# Side-chain swaps in a minibinder for an octopus lipid-recognition protein

The target was an MD-2-related lipid-recognition domain-containing protein from Octopus vulgaris, or possibly one domain of it.

Target sequence: MNGILECEKTRKTSLSYLTRLKALVTAYFCGSAADLGTPTDVRVSDCTKSPCILKKNTNVSIEVDFTATADVQTVKDAVYGIIAGIHVPFPTSQPDACKDKGLTCPLKKGQKYTYKSVIPISSTYPDIQLVVEYTIKNEDKKPVFCIDIPAMIQ

Starting binder, 69 residues: DDEEEEEFYKGLKKATPEQKLQIAQFFLSLVSDLKDSKKRKKYLKIFYKKLEKNPDAALKFLFDFFKSQ

In silico complex, binder last:
């Protein structure tokens, strides 16, 4: 791999890299290797390229596939709008990601899960460019995953 | 939670007036969407009072409110 492009292993690795890039078309992973989960895919409703257009008077649904890398008893989520690099709290109906968000808590190490969230885009929101950031954390406030979704509200 | 407050305030100190306006517009939309009309009127009144004196304090007031929700 150190400057050698000579076998199908290298080409297969390159294809796997391109597949991961395709999965990142609408979102970026903002977590670290120390996180208690590894996100593998992000799906945003009606979004196939960055930035995602968030249409006023619609609901935007977000799904995150991840593998738990540790046992997690409970999970809470937080959503932020990053405007000009500043994290602005984005209210949700409730923070318990074990309720009606596609997860069965406790999470078991090695198991795959799909986190699901829906955000209503109010007609009152300004026409701005932002990054929508989803984070979920365990019972000890340790990160499970973090995703960033570049977006425009229209 | 204390770290998020510190990061928010540090970010505001570096922000341009245009950037602060965008954040204010977004927060005001969140306030206007509050279902409780008594809360909506109360927080708008406090926000505008603070805005006359110190825009950063006004934005921090709304940050603290929505962070606690």
């Amino acid at each position: 791999m150190n400057g050698i492009l000579e076998c199908e292993k290298t080409r297969k690795t390159s294809l796997s890299y391109l597949t991961r890039l395709k999965a990142l078309v609408t979102a970026y992973f903002c977590g670290s290797a120390a996180d208690l989960g590894t996100p593998t895919d992000v799906r945003v409703s009606d979004c196939t390229k960055s930035p995602c257009i968030l249409k006023k008077n619609t609901n935007v649904s977000i799904e995150v596939d991840f593998t738990a890398t540790a046992d997690v008893q409970t999970v809470k989520d937080a959503v932020y709008g990053i405007i000009a690099g500043i994290h602005v709290p984005f209210p949700t109906s409730q923070p318990d990601a074990c309720k009606d968000k596609g997860l069965t808590c406790p999470l078991k190490k090695g198991q795959k899960y799909t986190y699901k969230s829906v955000i209503p885009i109010s007609s009152t929101y300004p026409d701005i460019q932002l990054v929508v950031e989803y984070t979920i954390k365990n019972e000890d406030k340790k990160p499970v995953f973090c995703i960033d979704i570049p977006a425009m509200i229209q | 939670d204390d770290e998020e407050e510190e990061e928010f305030y540090k970010g505001l100190k570096k922000a341009t007036p245009e950037q602060k306006l965008q954040i204010a517009q977004f927060f005001l939309s969140l306030v206007s969407d509050l279902k409780d009309s008594k809360k909506r009127k109360k927080y708008l009144k406090i926000f505008y009072k603070k805005l006359e004196k110190n825009p950063d304090a006004a934005l921090k007031f709304l940050f603290d409110f929505f962070k606690s929700q």

The site combined strands and loops. It included a greasy stretch of target residues, I83, I86, V88, P89, F90 and P91, and a more polar loop carrying S122, T124, Y125 and P126. The binder met it mainly with helix 2, flanked by helices 1 and 4.

Every structure and binding effect here came from computation, with nothing measured. Each variant made one swap in the binder and was compared with the reference, the best design up to that point.

## F27M

In the starting design, F27 on helix 2 rested against the target's V88 and P89. The methionine variant was superior by the score and became the reference.

M27 kept V88 and let go of P89, while the hydrogen bond between the binder's S29 and target T124 changed arrangement. A flexible, nonpolar chain may have fitted this spot more comfortably than a rigid ring.

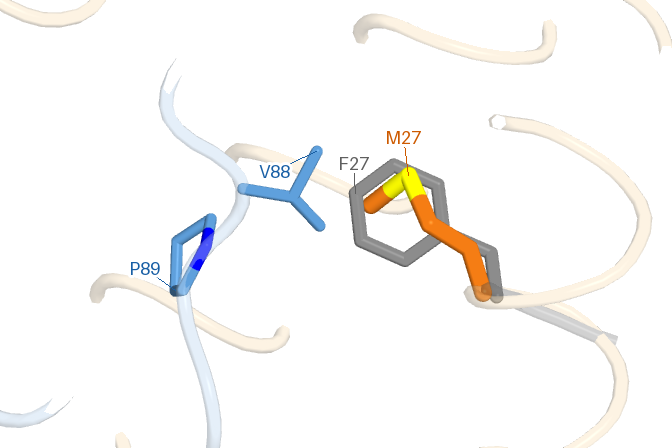
F27M beside V88 and P89, with the old side chain in gray, the new one in orange and target residues in blue. Only one of the repeated predictions is pictured each time, with dashes for its possible hydrogen bonds; the text goes by what most predictions agree on, which may be fewer bonds.

## S29V

Binder S29, on helix 2, lay against target T124 and Y125 and made a backbone hydrogen bond with T124. By the score, valine was far inferior.

The variant had no reliably predicted binding position. Valine is bulkier, lacks a hydroxyl and suits helices poorly, so it may have disrupted a close approach to the loop.

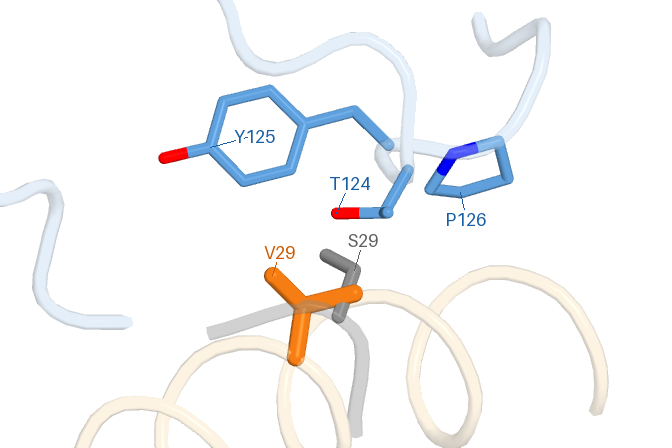
S29V with target residues T124, Y125 and P126.

## M27H

This swap put histidine in place of the binder's M27, which touched target V88. The result was far inferior to the reference by the score.

H27 still reached V88, though binder D33 no longer nestled against T124. A polar ring probably paid a price for giving up water beside a greasy residue that offered no side-chain hydrogen bond in return.

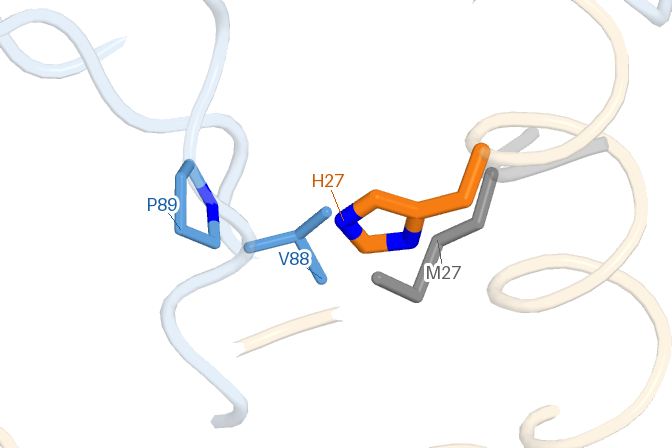
M27H next to the target's V88 and P89.

## F63Y

On helix 4, the binder's F63 leaned on target P89. Changing it to tyrosine left the score about level, so F63 stayed.

Y63 made the same contact. The added hydroxyl apparently found room without contributing anything useful.

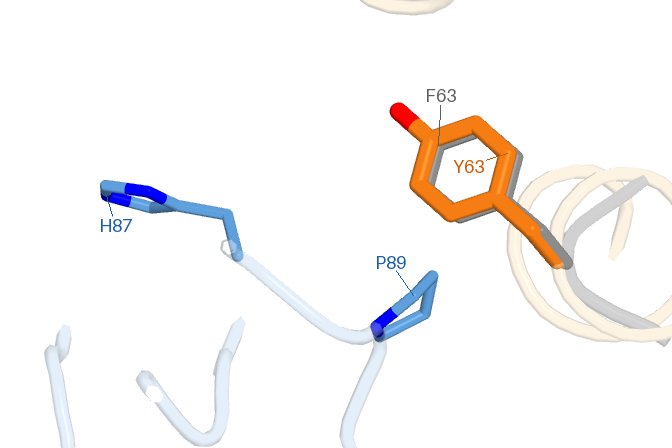
F63Y shown with target H87 and P89.

## E4V

E4, on the binder's first helix, formed a hydrogen bond with target Y80. The valine variant was comparable by the score and was not kept.

V4 lay against Y80 instead. Tyrosine offers both a hydroxyl and a nonpolar face, so one kind of contact may have substituted for the other.

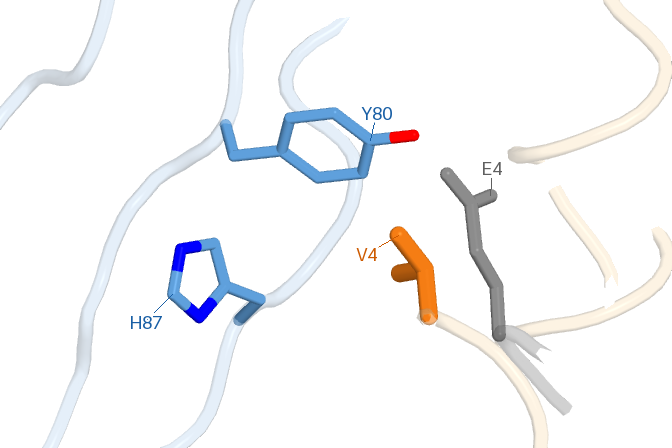
E4V near Y80 and H87 of the target.

## I23R

Binder I23, on helix 2, sat among the target's I83, I86 and V88. Arginine here proved far inferior by the score.

The model could not place this variant on the target with confidence. Most likely, a long, charged side chain could not be accommodated in the hydrophobic cluster that isoleucine had filled.

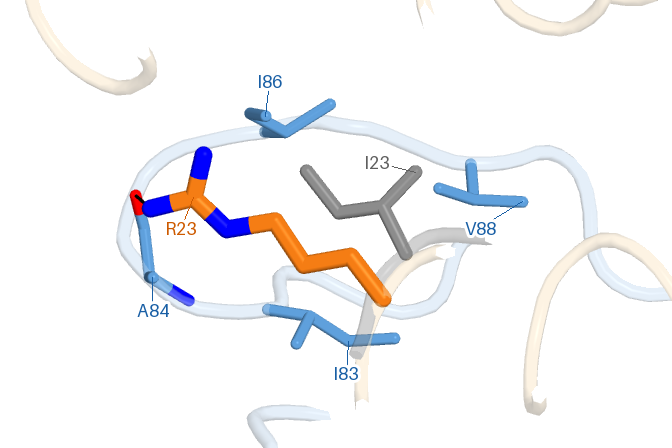
I23R among target residues I83, A84, I86 and V88.

## Q19R

A turn earlier on helix 2, binder Q19 touched target A84. The score ranked the arginine variant as inferior.

R19 also touched A84, so the contacts did not explain the drop. One possibility is that its charge was unwelcome beside this nonpolar patch.

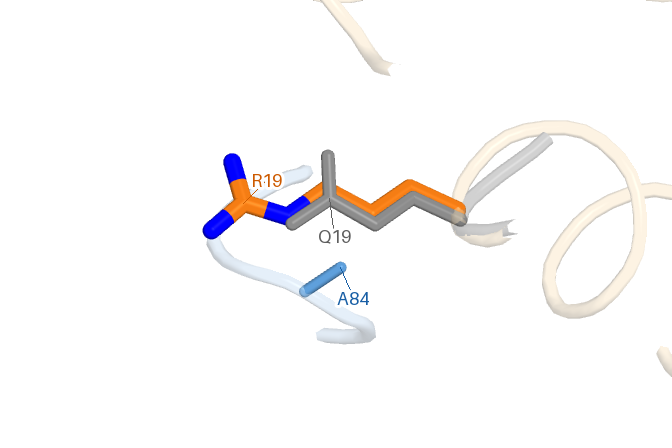
Q19R alongside the target's A84.

## D33M

Further along helix 2, binder D33 hydrogen-bonded to target S122 and T124 and also rested on T124. With methionine there, the design was inferior by the score.

M33 touched S122 and Y125 but made neither hydrogen bond, and S29 rearranged its bond to T124. Nonpolar contact seemed a poor trade for pairing with the loop's polar groups.

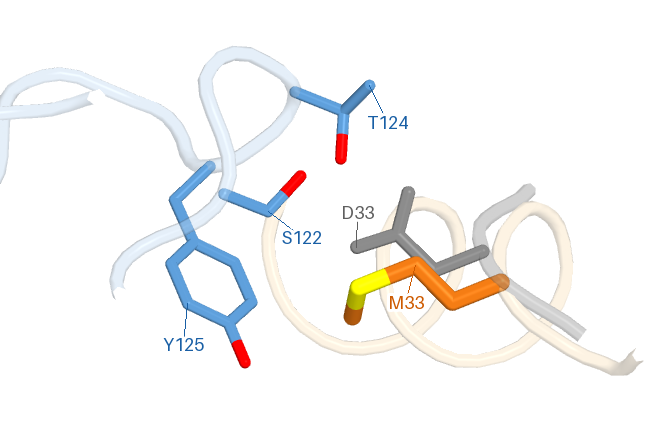
D33M facing target S122, T124 and Y125.

## D33P

Proline was next to replace the binder's D33, the hydrogen-bond partner of target S122 and T124. This variant came out far inferior by the score.

No trustworthy arrangement of the complex emerged. Proline has no polar side chain and no backbone NH, so it may have both removed the bonds and distorted helix 2.

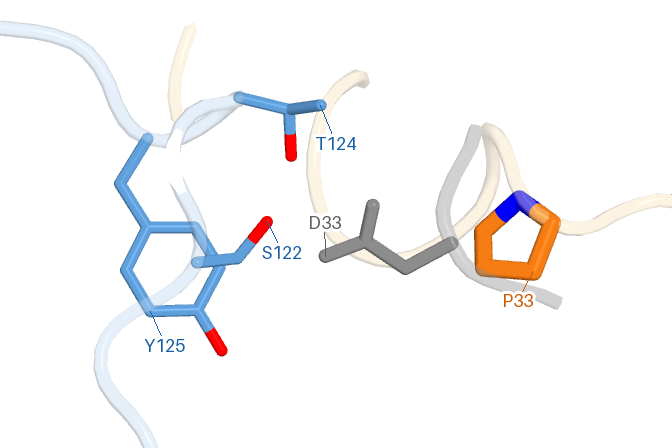
D33P with the target loop residues S122, T124 and Y125.

## V31I

Binder V31 belonged to helix 2 but had no consistent contact with the target. Isoleucine, one carbon larger, was inferior by the score.

I31 made no lasting contact either. Elsewhere, binder L12 reached target I86 and E4 lost its hydrogen bond to Y80. The extra bulk may have nudged the binder's helices relative to one another.

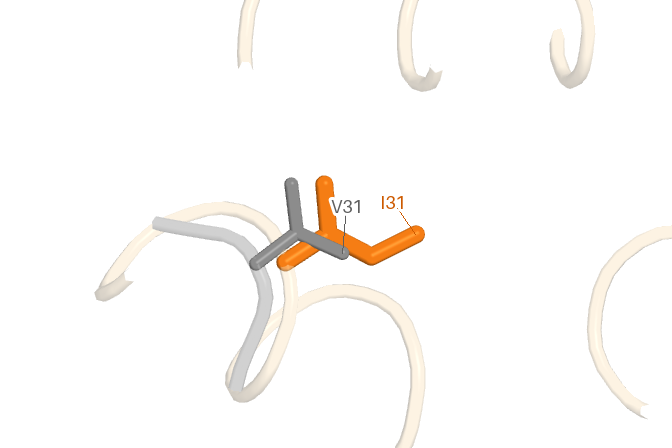
V31I, with no target residue near enough to draw.

## F66L

In the reference, F66 on the binder's helix 4 lay against target P91. Leucine was superior by the score, and F27M + F66L became the new reference.

L66 touched both P89 and P91. On helix 2, F26 gained target L130 and L30 gained F90, while K67 on helix 4 reached P89. F26 gave up Y125, and D33 stopped resting on T124 but kept its hydrogen bonds. The smaller side chain plausibly let the binder settle better over the hydrophobic surface.

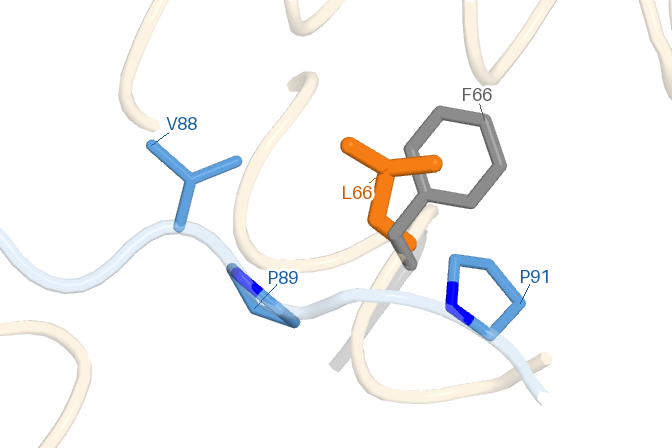
F66L against the target's V88, P89 and P91.

## D33Q

In the new reference, binder D33 still hydrogen-bonded to target S122 and T124. Glutamine was roughly equivalent by the score, and aspartate was retained.

Q33 preserved both bonds and also lay against S122, while binder Q22 picked up I128. This suggested that hydrogen bonding mattered more here than negative charge.

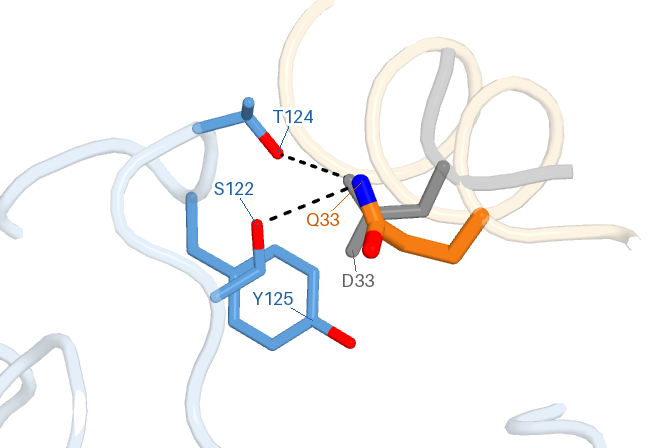
D33Q beside S122, T124 and Y125 of the target.

## F63L

Here leucine replaced the binder's F63, whose ring contacted target P89. The score showed little difference, and the reference stood.

L63 shifted to V88. Among other changes, binder F26 regained Y125, L30 moved from F90 to P91, L66 lost P91, and E4 lost its bond to Y80. The gains and losses seemed to cancel, and position 63 evidently did not require an aromatic ring.

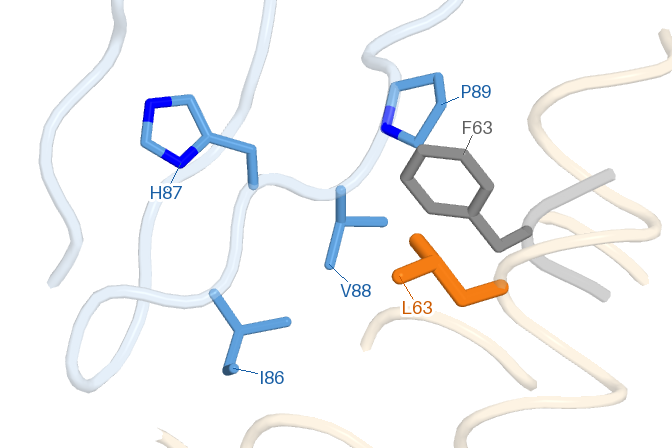
F63L with target residues I86, H87, V88 and P89.

## D33W

This variant exchanged binder D33, bonded to target S122 and T124, for tryptophan. It was far inferior by the score.

W33 lay against P120 and S122 without either hydrogen bond. Binder Q22 gained contacts with I83 and I128, but these apparently could not offset a bulky ring displacing the polar pairing.

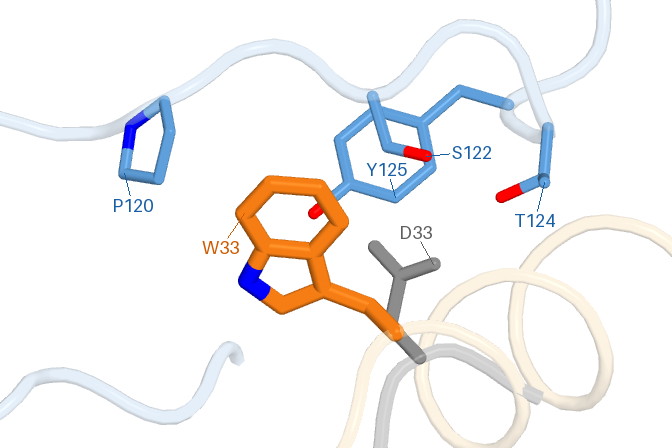
D33W near the target's P120, S122, T124 and Y125.

## E4G

Glycine removed the side chain of binder E4, the partner of target Y80. Judged by the score, the variant was inferior.

G4 had no persistent target contact. Binder K67 also lost a hydrogen bond to Y80, and L66 and Q69 lost P91, although Q22, L30 and F63 found new contacts. Releasing Y80 probably contributed, and glycine may also have loosened helix 1.

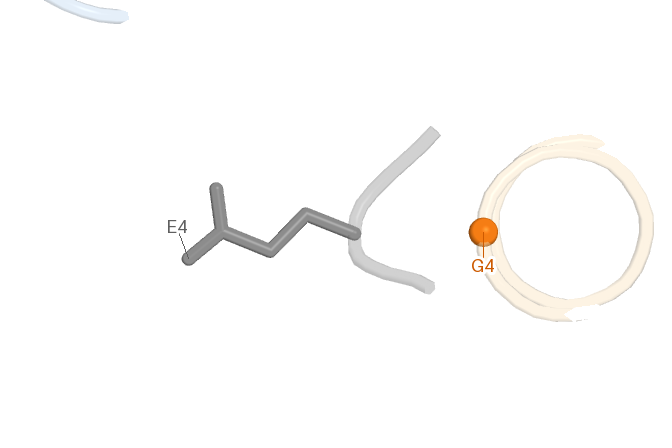
E4G, with the old binder laid onto the new pose and no target residue close enough to show.

## D33M on the F27M + F66L reference

Methionine again replaced binder D33 and its bonds to target S122 and T124, now with L66 present. This time it was far inferior by the score.

M33 touched P120, S122 and Y125, and binder Q22, F26 and S29 all gained interactions. Yet both hydrogen bonds from position 33 were gone, which again suggested that added contact could not replace them.

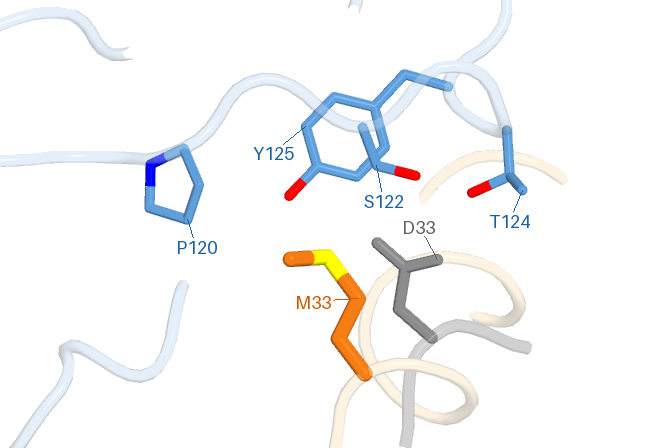
D33M with target residues P120, S122, T124 and Y125.

## E4S

Binder E4, hydrogen-bonded to target Y80, became serine. The score placed this variant as inferior to the reference.

S4 did not reliably touch the target. Binder K67 lost its bond to Y80 and L66 lost P89, while D33 settled against T124. Serine can form hydrogen bonds, but it was probably too short to reach Y80.

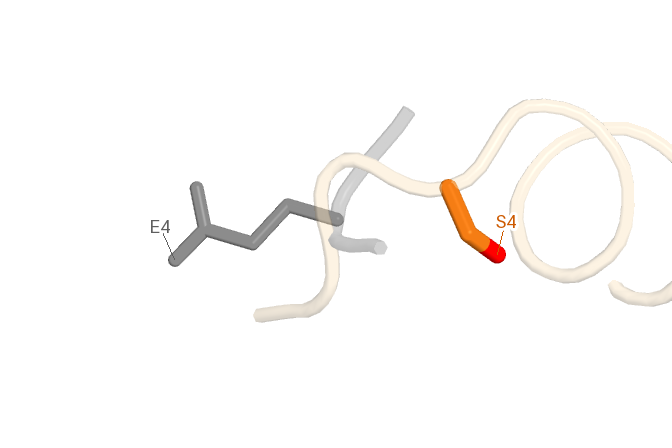
E4S, with the old binder superimposed on the new pose and no target residue within drawing range.

## E4D

Aspartate kept the charge of binder E4, which bonded to target Y80, on a chain one carbon shorter. It was inferior by the score.

D4 held no steady contact with the target, so charge alone was apparently not enough. Across the swaps at this position, touching Y80 seemed to be what counted: valine had managed it in the earlier reference, whereas glycine, serine and aspartate had not.

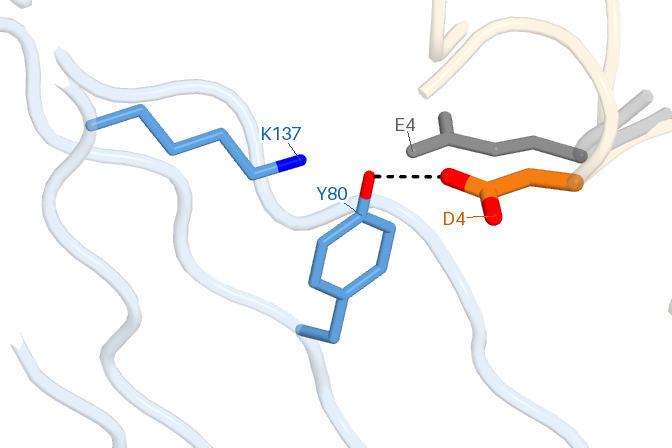
E4D shown with the target's Y80 and K137.

## What this target wants from a binder

The best design was F27M + F66L. It was far superior to the start by the score, and its interface was predicted with confidence.

Final sequence: DDEEEEEFYKGLKKATPEQKLQIAQFMLSLVSDLKDSKKRKKYLKIFYKKLEKNPDAALKFLFDFLKSQ

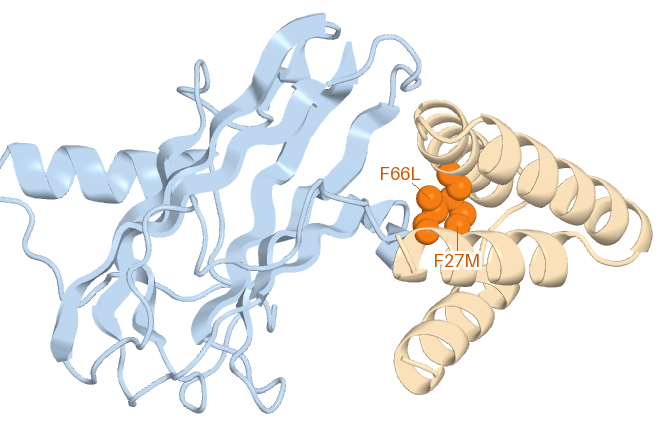
The whole final complex, with the target in pale blue, the binder in pale orange and the side chains that differ from the start as orange spheres.

The predictions favored a hydrophobic center on helix 2. Binder I23 covered target I83 and I86, M27 met V88, and L30 lay on F90 and Y125. F26 reached widely, from I83 and V88 to I128 and L130, though neither it nor L30 was varied. On helix 4, leucine was preferred to phenylalanine at 66, against target P89 and P91, while 63 accepted phenylalanine, tyrosine or leucine.

Around that center, the predictions favored well-placed polar groups. Binder position 33 needed a hydrogen-bond partner for target S122 and T124, either aspartate or glutamine, and 29 did better with a small serine. Position 4 needed to engage Y80, through glutamate's hydrogen bond or valine's nonpolar contact.

The swaps to avoid, by these predictions, were arginine at binder positions 19 and 23, histidine at 27, valine at 29, and methionine, tryptophan or proline at 33. The same went for side chains at 4 that failed to reach Y80, and for isoleucine at 31, even though that position had no steady contact with the target.